# Designing an antibody against acyl carrier protein, one question at a time

The target is acyl carrier protein from an unclassified Thioalkalivibrio. Every structure and every outcome here is computed, not measured: a structure prediction model scores each variant's interface, and "better" or "worse" describes how that score moves.

Target: MSLQQDVLDMLEAELELGGRTRGFDADTRLMGDVPELDSMAVAYVVAAMEDRFDIRIEHDEVCAELFATVGSLVAFVEAKQAENR

Starting antibody, heavy (H:) then light (L:) chain, each numbered sequentially: VH: EVQLVESGGGVVQPGRSLRLSCAASGFTGRVIGEHWVRQAPGKGLEWVAVIISAGGPTYYADSVKGRFTISRDNSKSTLYLQMNNLRAEDTAVYYCARQDYPKGQRSSRQRFFIPYWGQGTLVTVSS VL: QSVLTQPPSVSAAPGQKVTISCSGSSSNIGSYRVSWYQQLPGTAPKLLIYDNSKRPSGIPDRFSGSKSGTSATLGITGLQTGDEADYYCGTRDSSDGTAVFGGGTKLTVL

Predicted structure:
Amino acid sequence: MSLQQDVLDMLEAELELGGRTRGFDADTRLMGDVPELDSMAVAYVVAAMEDRFDIRIEHDEVCAELFATVGSLVAFVEAKQAENR
Amino acid sequence: EVQLVESGGGVVQPGRSLRLSCAASGFTGRVIGEHWVRQAPGKGLEWVAVIISAGGPTYYADSVKGRFTISRDNSKSTLYLQMNNLRAEDTAVYYCARQDYPKGQRSSRQRFFIPYWGQGTLVTVSS
Amino acid sequence: QSVLTQPPSVSAAPGQKVTISCSGSSSNIGSYRVSWYQQLPGTAPKLLIYDNSKRPSGIPDRFSGSKSGTSATLGITGLQTGDEADYYCGTRDSSDGTAVFGGGTKLTVL
């Protein structure tokens, strides 16, 4: 399973998207384009990222750039996992 | 054991200010949101405000917008409610309340429940 | 007034069953899952039901919940005198960050 697919599975579960992530790819825009991703949902997604990927996300890292696209989320997780090594 | 302890309640005159604190201890879960919920004497629960953990956005009930400010100090694990321009209708017991990420369960933004509540602190606004 | 409507009071004898209704709208109960809270006299609220119908650990199965459309129901069977309390429904509103509660229902066990 690719990291991108793992991120998509997380988004599907946390936002209850009903299978819509099948059409998502790295360029899919998130913040502003996925209405399910409101402020409460961002908190659930951040907590899920920490739990599923065993990473730590600081307050100041939660920003519009992080949630711009699927690709930006994947790149962030990848960078955080590299820091743990 | 997990614990939320409110403090800072008291008797104040209308137009004055008061700051409530809520100290959190013993929690190991990831916080989603921290709330203030109040209950006027003999009345029901009224949601007041929330600070959401991711990015820290805040939301308020219409009855307190512009007068109350929710904030937190992460280094002290303490939630605050600054209450300005207090009115008689603000008289209530103020509870702090906490939502954690439900580890090991399906999560969804459609969910709302508050498993953790403090004991409350009484604010009385009178002349 | 409260956004969610509950009957002000209900009563029944020990061993009997009651239901407590909670009426809302498409912007709250129609869109989001409902939780229920028990408040015993002089105490803080305690989570009783979450996700419409699930019980936290330690809550006996004689407490039940359901949701249909824009309404939710708390059911209590095998009533005991220790069940005398105020009961509140709560949920999200479609406004980001906003939560709403019912006005509360006082249960008396006669």
């Amino acid at each position: 399973m690719s990291l991108q697919q793992d991120v998509l599975d997380m988004l599907e579960a946390e936002l209850e998207l009903g299978g819509r992530t099948r059409g998502f790819d790295a360029d899919t825009r998130l913040m502003g384009d996925v209405p399910e991703l409101d402020s409460m949902a961002v908190a659930y997604v951040v907590a899920a990222m920490e739990d599923r990927f065993d990473i730590r996300i600081e307050h100041d890292e939660v920003c519009a750039e992080l949630f711009a696209t699927v690709g930006s989320l994947v790149a962030f997780v990848e960078a955080k996992q590299a820091e743990n090594r | 054991e997990v614990q939320l302890v409110e403090s800072g309640g008291g008797v104040v005159q209308p137009g004055r200010s008061l700051r409530l604190s809520c100290a959190a201890s013993g929690f190991t879960g990831r916080v989603i949101g921290e709330h203030w919920v109040r209950q006027a004497p003999g009345k029901g629960l009224e949601w007041v405000a929330v600070i959401i953990s991711a990015g820290g956005p805040t939301y308020y009930a219409d009855s307190v917008k512009g007068r109350f400010t929710i904030s937190r100090d992460n280094s002290k694990s303490t939630l605050y409610l600054q209450m300005n321009n207090l009115r008689a209708e603000d008289t209530a017991v103020y509870y702090c309340a906490r939502q954690d990420y439900p580890k090991g369960q399906r999560s969804s933004r459609q969910r709302f429940f508050i498993p953790y509540w403090g004991q409350g602190t009484l604010v009385t606004v009178s002349s | 007034q409260s956004v969610l409507t509950q009957p002000p009071s209900v009563s029944a004898a020990p061993g009997q069953k009651v239901t407590i209704s909670c009426s809302g709208s498409s912007s709250n109960i129609g869109s989001y899952r409902v939780s229920w809270y028990q408040q015993l006299p002089g105490t803080a609220p305690k989570l009783l039901i979450y996700d419409n119908s699930k019980r936290p650990s330690g809550i006996p199965d004689r407490f039940s919940g359901s949701k249909s459309g824009t309404s939710a129901t708390l059911g209590i069977t095998g009533l005991q005198t220790g069940d005398e309390a105020d009961y509140y429904c709560g949920t999200r509103d479609s406004s980001d960050g906003t939560a709403v509660f019912g006005g509360g229902t006082k249960l008396t066990v006669l």

## H:Gly55 to Leu

Is H:Gly55 to Leu an upgrade over the starting design for binding? The glycine sits in CDR-H2 and only grazes the target's His59 and Val62.

Yes, it's a predicted upgrade, and the replacement is carried forward. H:Leu55 packs on target Val42, Val62 and Cys63. The likely reason is that a greasy side chain suits this nonpolar patch, where glycine has nothing to offer.

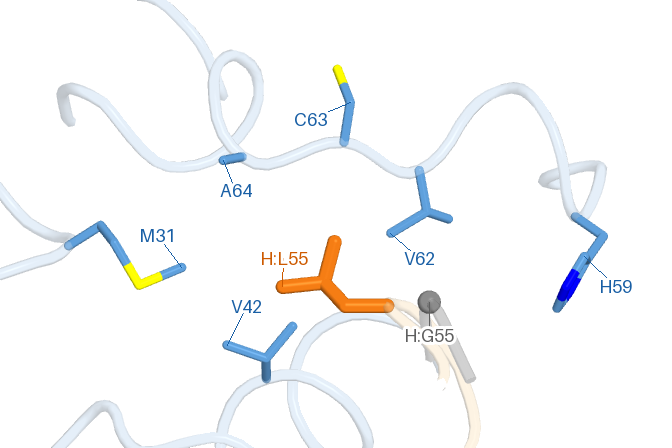
H:Gly55 to Leu, with the old side chain gray, the new one orange and target residues, including Val42, Val62 and Cys63, in blue. Dashes in these pictures mark polar contacts in a single prediction; a bond that most other predictions lack is treated as absent in the text.

## H:Ile52 to Thr, L:Arg92 to Trp, L:Asp96 to Thr

How would these three replacements change the binder's engagement with the target? H:Ile52 (CDR-H2) packs on target Ser39 and Met40. In CDR-L3, L:Arg92 forms a salt bridge with Asp38, while L:Asp96 hydrogen-bonds to Ser39 despite lying near the like-charged Asp38.

They weaken it greatly, by prediction, and the mutant is dropped. H:Thr52 makes only glancing contact, L:Trp92 packs on Met40 without the salt bridge, and L:Thr96 finds no lasting partner. Lost charge pairing and hydrogen bonding probably matter, but the three effects can't be separated.

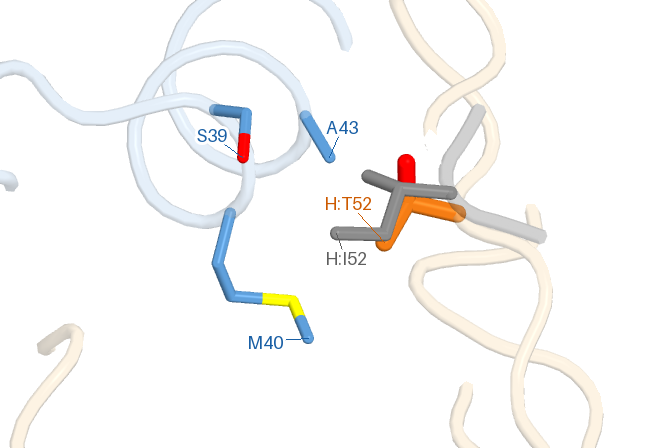
H:Ile52 to Thr beside target Ser39, Met40 and Ala43.

## H:Ser53 to Ala

Should H:Ser53 to Ala be avoided? This CDR-H2 serine lightly brushes target Ala43.

Not necessarily; it's predicted to be neutral, so the best design so far stays as it is. H:Ala53 brushes Ala43 in the same way. The serine's hydroxyl seems to have had no important job here.

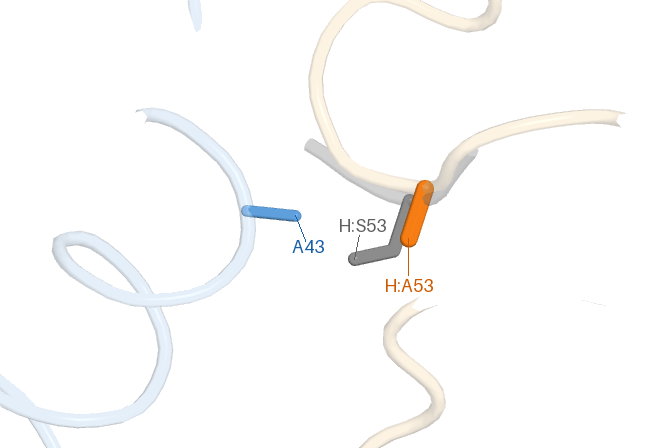
H:Ser53 to Ala beside target Ala43.

## H:Ala54 to Met

Is H:Ala54 to Met an upgrade over the best design so far? The alanine, also in CDR-H2, packs on target Val42, Ala43 and Val46.

No, it's a predicted downgrade, and alanine stays. H:Met54 packs on Val46 and Val62, and its backbone hydrogen-bonds to His59. Meanwhile H:Arg30 stops packing on Glu50, and H:Ile52 on Ser39. The longer side chain gains contacts of its own, but perhaps at its neighbors' expense.

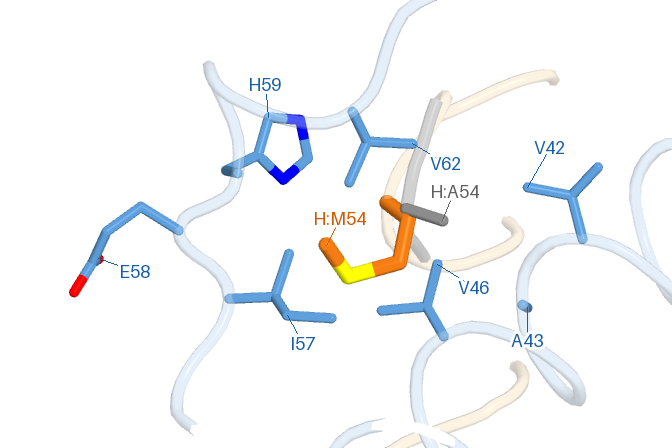
H:Ala54 to Met among target Val42, Ala43, Val46, His59 and Val62.

## H:Gly56 to Asp, H:Asp100 to Leu, H:Ser107 to Gly

How would this trio change engagement? H:Gly56 (CDR-H2) and H:Asp100 (CDR-H3) have no steady target contact. H:Ser107, also in CDR-H3, packs on target Tyr44.

It strengthens predicted engagement, and all three replacements are carried forward. H:Asp56 hydrogen-bonds to His59, and the backbone of H:Gly107 hydrogen-bonds to Glu14. H:Leu100 still touches nothing steadily. An acidic group near a histidine is a sensible match, but no mutant here tells us which replacement earns the gain.

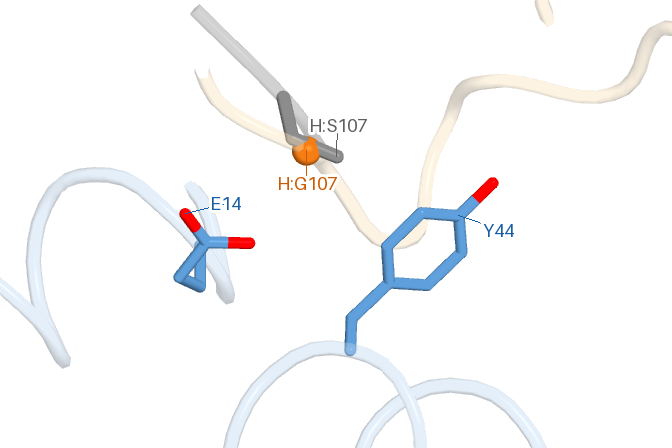
H:Ser107 to Gly beside target Glu14 and Tyr44.

## H:Ser108 to Leu, H:Arg109 to Ser

Should this CDR-H3 pair be avoided? H:Ser108 hydrogen-bonds to target Glu16. H:Arg109 does a lot: a salt bridge with Asp38, packing on Leu15 and Glu36, and hydrogen bonds to the backbones of Glu14 and Glu36.

Not necessarily; the prediction is neutral, and the pair is not adopted. H:Leu108 packs on Tyr44. H:Ser109 packs on Ala41 and Tyr44, and its side chain hydrogen-bonds to the backbone of Glu14. New contacts may roughly offset the lost charge pairing.

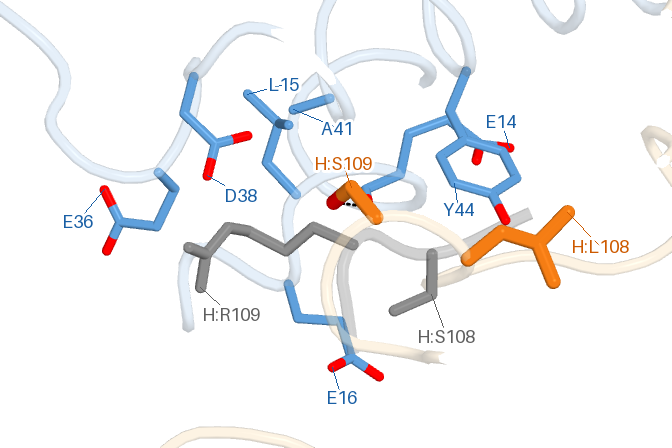
H:Ser108 to Leu and H:Arg109 to Ser near target Glu14, Glu16, Asp38, Ala41 and Tyr44.

## H:Gln99 to Glu, H:Gly107 to Arg, H:Arg109 to Tyr

Is this CDR-H3 trio an upgrade? H:Gln99 packs on target Met40, the backbone of H:Gly107 hydrogen-bonds to Glu14, and H:Arg109 holds the salt bridge and backbone hydrogen bonds just described.

No, it's a predicted downgrade, and nothing is kept. H:Glu99 hydrogen-bonds to Tyr44, H:Arg107 makes only passing contacts, and H:Tyr109 hydrogen-bonds to Asp38 and packs on Ala41. Both positions 107 and 109 lose their hydrogen bonds to Glu14, a plausible cost, though the blame can't be divided.

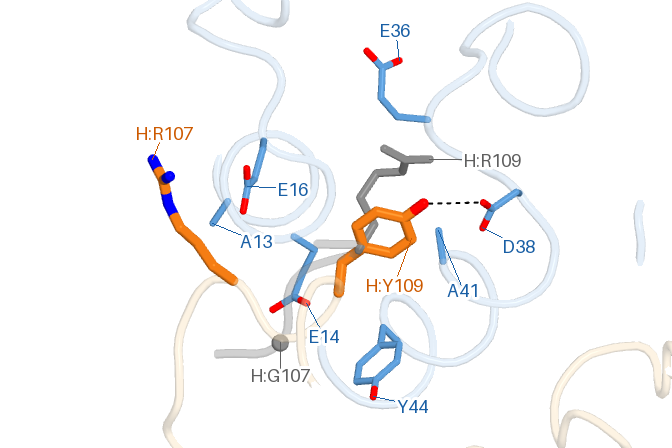
H:Gly107 to Arg and H:Arg109 to Tyr near target Glu14, Glu16, Asp38 and Ala41.

## H:Ala54 to Leu

How would H:Ala54 to Leu change engagement? In the best design so far, this alanine packs on target Val42 and Ala43.

It weakens predicted engagement severely, so alanine stays. H:Leu54 packs on Ala43, Val46 and Val62, yet H:Arg30 no longer packs on Glu50, H:Asp56 loses its hydrogen bond to His59, and H:Tyr101 stops packing on Glu14. As with methionine, added bulk appears to disturb the surrounding contacts.

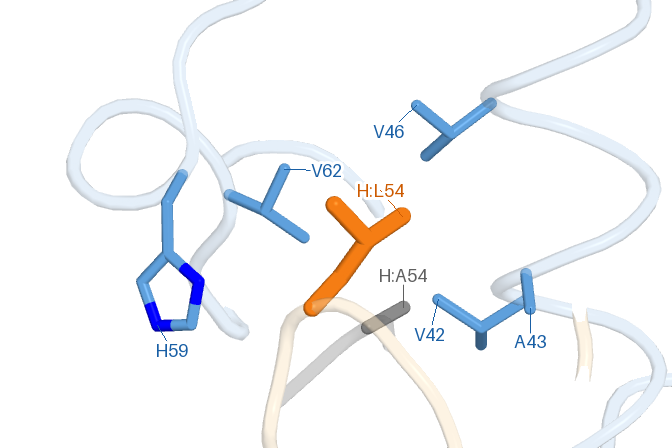
H:Ala54 to Leu among target Val42, Ala43, Val46, His59 and Val62.

## H:Ala54 to Pro

Should H:Ala54 to Pro be avoided? The same alanine is at stake, still packing on target Val42 and Ala43.

Yes, predicted binding drops, and the replacement is rejected. H:Pro54 packs on Val46, His59 and Val62 and gains a backbone hydrogen bond to His59, while H:Tyr101 stops packing on Glu14. Proline is also larger than alanine, so size remains a plausible common problem.

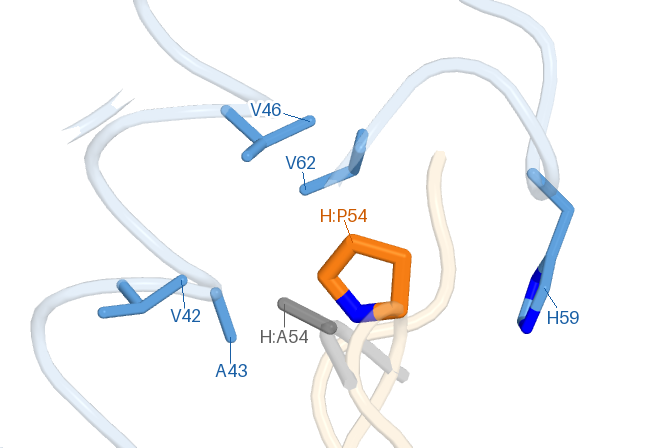
H:Ala54 to Pro among target Val42, Ala43, Val46, His59 and Val62.

## H:Ser53 to Ala, H:Arg109 to Ser

Is this pair an upgrade? H:Ser53 only skims target Ala43 and His59. H:Arg109 still has its salt bridge with Asp38 and its hydrogen bonds to Glu14 and Glu36.

Yes, it's a predicted upgrade, and both replacements are carried forward. The backbone of H:Ala53 hydrogen-bonds to His59. H:Ser109 keeps a backbone-to-backbone hydrogen bond with Glu14, adds one from its side chain to that residue's backbone, and packs on Ala41 and Tyr44. A small polar residue may suit this spot better than a charged one. H:Ser53 to Ala was neutral alone in an earlier background, which hints at a role for H:Ser109 without proving it.

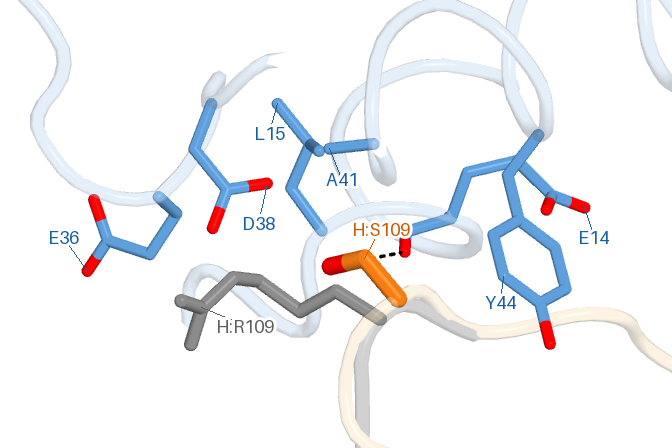
H:Arg109 to Ser near target Glu14, Asp38, Ala41 and Tyr44.

## H:Arg106 to Pro, H:Ser108 to Leu

How would this CDR-H3 pair change engagement? H:Arg106 barely reaches target Ala13, while H:Ser108 hydrogen-bonds to Glu16 and packs on it.

It leaves predicted engagement about unchanged, and the pair is set aside. H:Pro106 packs on Ala13. H:Leu108 still packs on Glu16, and its backbone hydrogen-bonds to Glu14. Elsewhere, H:Ala53 loses its backbone hydrogen bond to His59. Gains and losses seem to cancel.

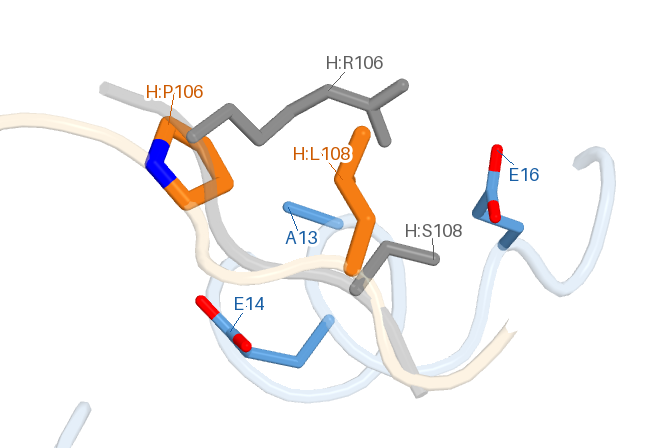
H:Arg106 to Pro and H:Ser108 to Leu near target Ala13, Glu14 and Glu16.

## H:Phe113 to Ala, L:Ser94 to Gly

Should these two be avoided? H:Phe113 (CDR-H3) and L:Ser94 (CDR-L3) have no steady contact with the target.

Not necessarily; they're neutral by prediction, and the best design so far stands. Neither new residue touches the target steadily, which fits the result.

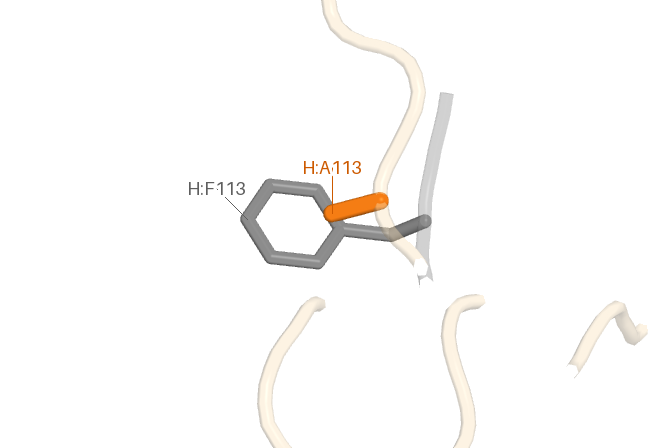
H:Phe113 to Ala, with no target residue close enough to be drawn.

## L:Arg92 to His, L:Asp96 to Val

Is this CDR-L3 pair an upgrade? L:Arg92 forms a salt bridge with target Asp38 and packs on Met40; L:Asp96 hydrogen-bonds to Ser39.

No, it's a predicted downgrade, and both original residues stay. L:His92 still packs on Met40 and hydrogen-bonds to Asp38, but L:Val96 has no steady contact. Valine's inability to replace aspartate's hydrogen bonds is a likely factor, though the pair was tested together.

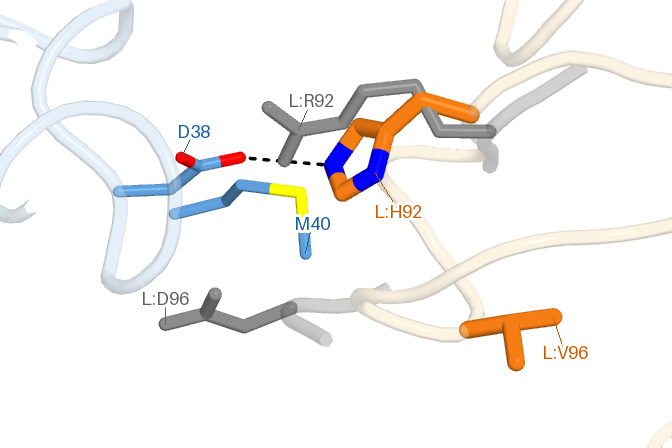
L:Arg92 to His and L:Asp96 to Val near target Asp38 and Met40, with the old binder laid onto the new pose.

## H:Ala53 to Leu, H:Leu55 to Tyr, H:Ser108 to Ala

How would this trio change engagement? The backbone of H:Ala53 hydrogen-bonds to target His59, H:Leu55 packs on Val62 and Cys63, and H:Ser108 hydrogen-bonds to Glu16.

It weakens predicted engagement, and the mutant is dropped. H:Leu53 packs on His59, H:Tyr55 spreads over Met31, Val62, Cys63 and Ala64, and H:Ala108 packs on Glu14 and Tyr44. Extra packing apparently doesn't repay the lost hydrogen bonds to His59 and Glu16, though no single replacement can be blamed.

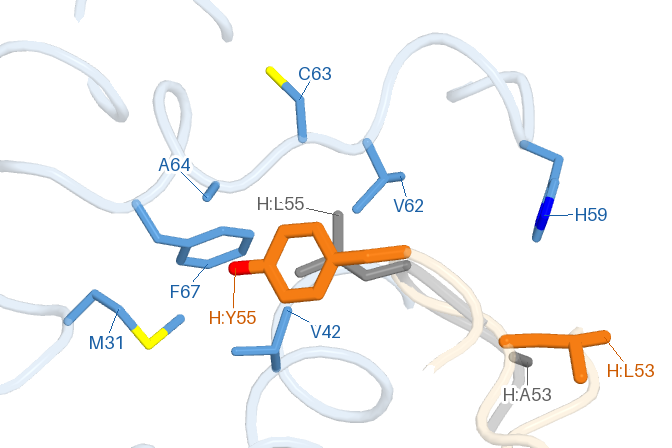
H:Ala53 to Leu and H:Leu55 to Tyr near target Met31, His59, Val62, Cys63 and Ala64.

## H:Tyr101 to Ile, H:Lys103 to Arg, L:Arg33 to His

Should this trio be avoided? H:Tyr101 (CDR-H3) hydrogen-bonds to target Glu14 and packs on Tyr44, Ala47 and Ala48. H:Lys103 barely meets Asp51, and L:Arg33 (CDR-L1) forms a salt bridge with Glu16.

Yes, predicted binding drops, and the originals remain. H:Ile101 keeps only its packing on Tyr44, while H:Arg103 and L:His33 make no steady contact. Isoleucine can't supply tyrosine's hydrogen bond, and the salt bridge is gone; either loss could contribute.

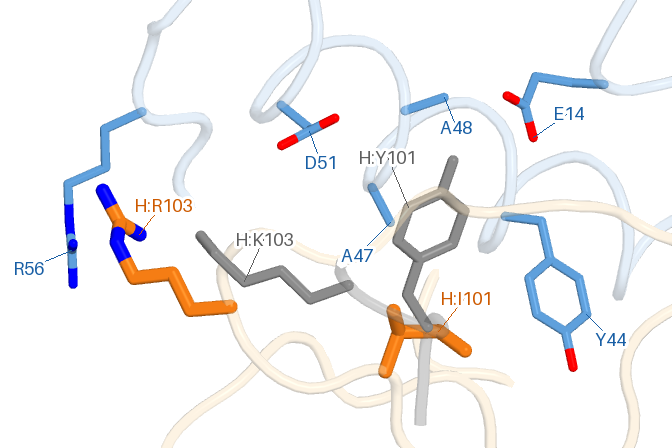
H:Tyr101 to Ile and H:Lys103 to Arg near target Glu14, Tyr44, Ala47, Ala48 and Asp51.

## H:Arg111 to Asp

Is H:Arg111 to Asp an upgrade? This CDR-H3 arginine meets target Tyr44 through a backbone hydrogen bond.

No, it's a sideways move by prediction, and arginine stays. H:Asp111 makes the same backbone hydrogen bond, so even reversing the side chain's charge appears to matter little.

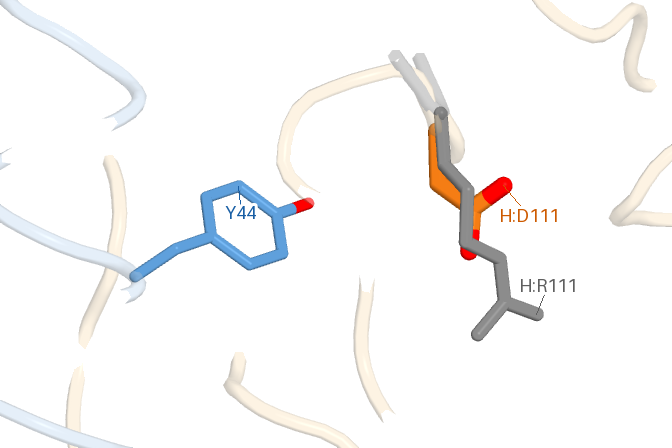
H:Arg111 to Asp beside target Tyr44.

## H:Ile32 to Tyr, H:Gln99 to Met, H:Arg111 to Trp

How would this trio change engagement? H:Ile32 (CDR-H1) packs on target Ala43 and Tyr44, H:Gln99 lightly touches Met40 and Tyr44, and H:Arg111 has its backbone hydrogen bond to Tyr44.

It weakens predicted engagement dramatically, and the mutant is rejected. H:Tyr32 packs only on Ala43, H:Met99 packs on Met40, and H:Trp111 merely grazes Tyr44 without the hydrogen bond. H:Arg30 also stops packing on Glu50. Larger aromatic groups may disrupt this region, but the three replacements can't be untangled.

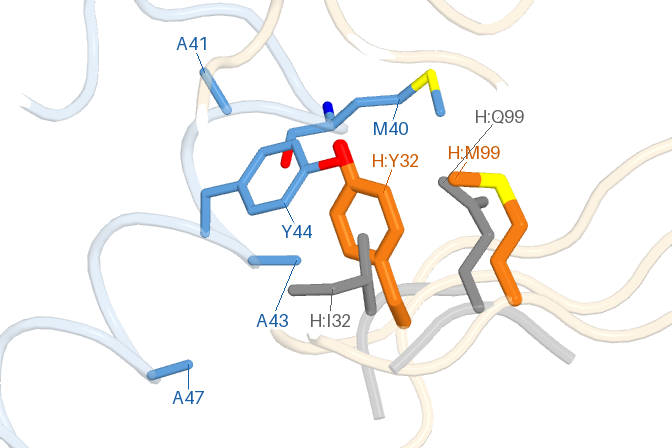
H:Ile32 to Tyr and H:Gln99 to Met near target Met40, Ala43 and Tyr44.

## The design that remains

The overall best is the mutant reached with H:Ser53 to Ala and H:Arg109 to Ser. It also carries H:Gly55 to Leu, H:Gly56 to Asp, H:Asp100 to Leu and H:Ser107 to Gly, and is predicted to be far better than the start.

Final antibody, heavy then light chain: VH: EVQLVESGGGVVQPGRSLRLSCAASGFTGRVIGEHWVRQAPGKGLEWVAVIIAALDPTYYADSVKGRFTISRDNSKSTLYLQMNNLRAEDTAVYYCARQLYPKGQRGSSQRFFIPYWGQGTLVTVSS VL: QSVLTQPPSVSAAPGQKVTISCSGSSSNIGSYRVSWYQQLPGTAPKLLIYDNSKRPSGIPDRFSGSKSGTSATLGITGLQTGDEADYYCGTRDSSDGTAVFGGGTKLTVL

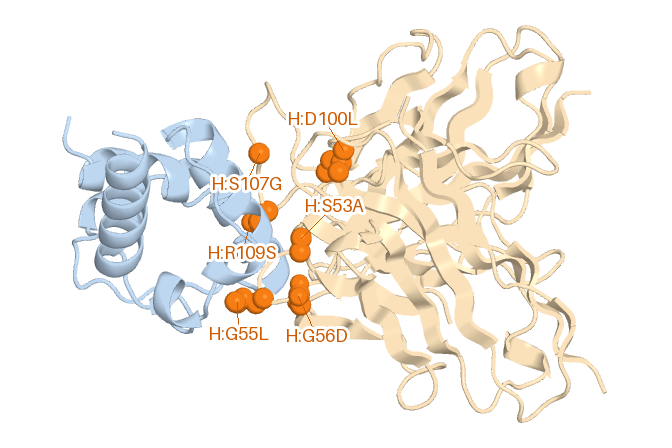
The whole final complex, with the target pale blue, the binder pale orange and side chains that differ from the start as orange spheres.

## What this target wants from a binder

In CDR-H2, the predictions favor a small residue at H:54: alanine outperforms methionine, leucine and proline, each tested alone. Next door, H:55 wants a nonpolar side chain against Val42, Val62 and Cys63; leucine beats glycine. Aspartate at H:56 is a reasonable partner for His59, though its benefit was never isolated.

In CDR-H3, keep H:Tyr101 for its packing and its hydrogen bond to Glu14. Serine at H:109 looks promising because it also hydrogen-bonds to Glu14, but its gain came in a pair. The side chains at H:111 and H:113 look more forgiving, provided H:111 keeps its backbone hydrogen bond to Tyr44.

The target's acidic residues favor positive charge opposite them: L:Arg33 faces Glu16 and L:Arg92 faces Asp38. L:Asp96 is the instructive exception, apparently worth keeping for its hydrogen bonds to Ser39. Every mutant that changed these light-chain residues was predicted to be worse, though always with other replacements alongside.

Above all, avoid judging a replacement by its own new contacts. Bulk at H:54 gained some, yet the predictions went against it each time as neighboring contacts fell away.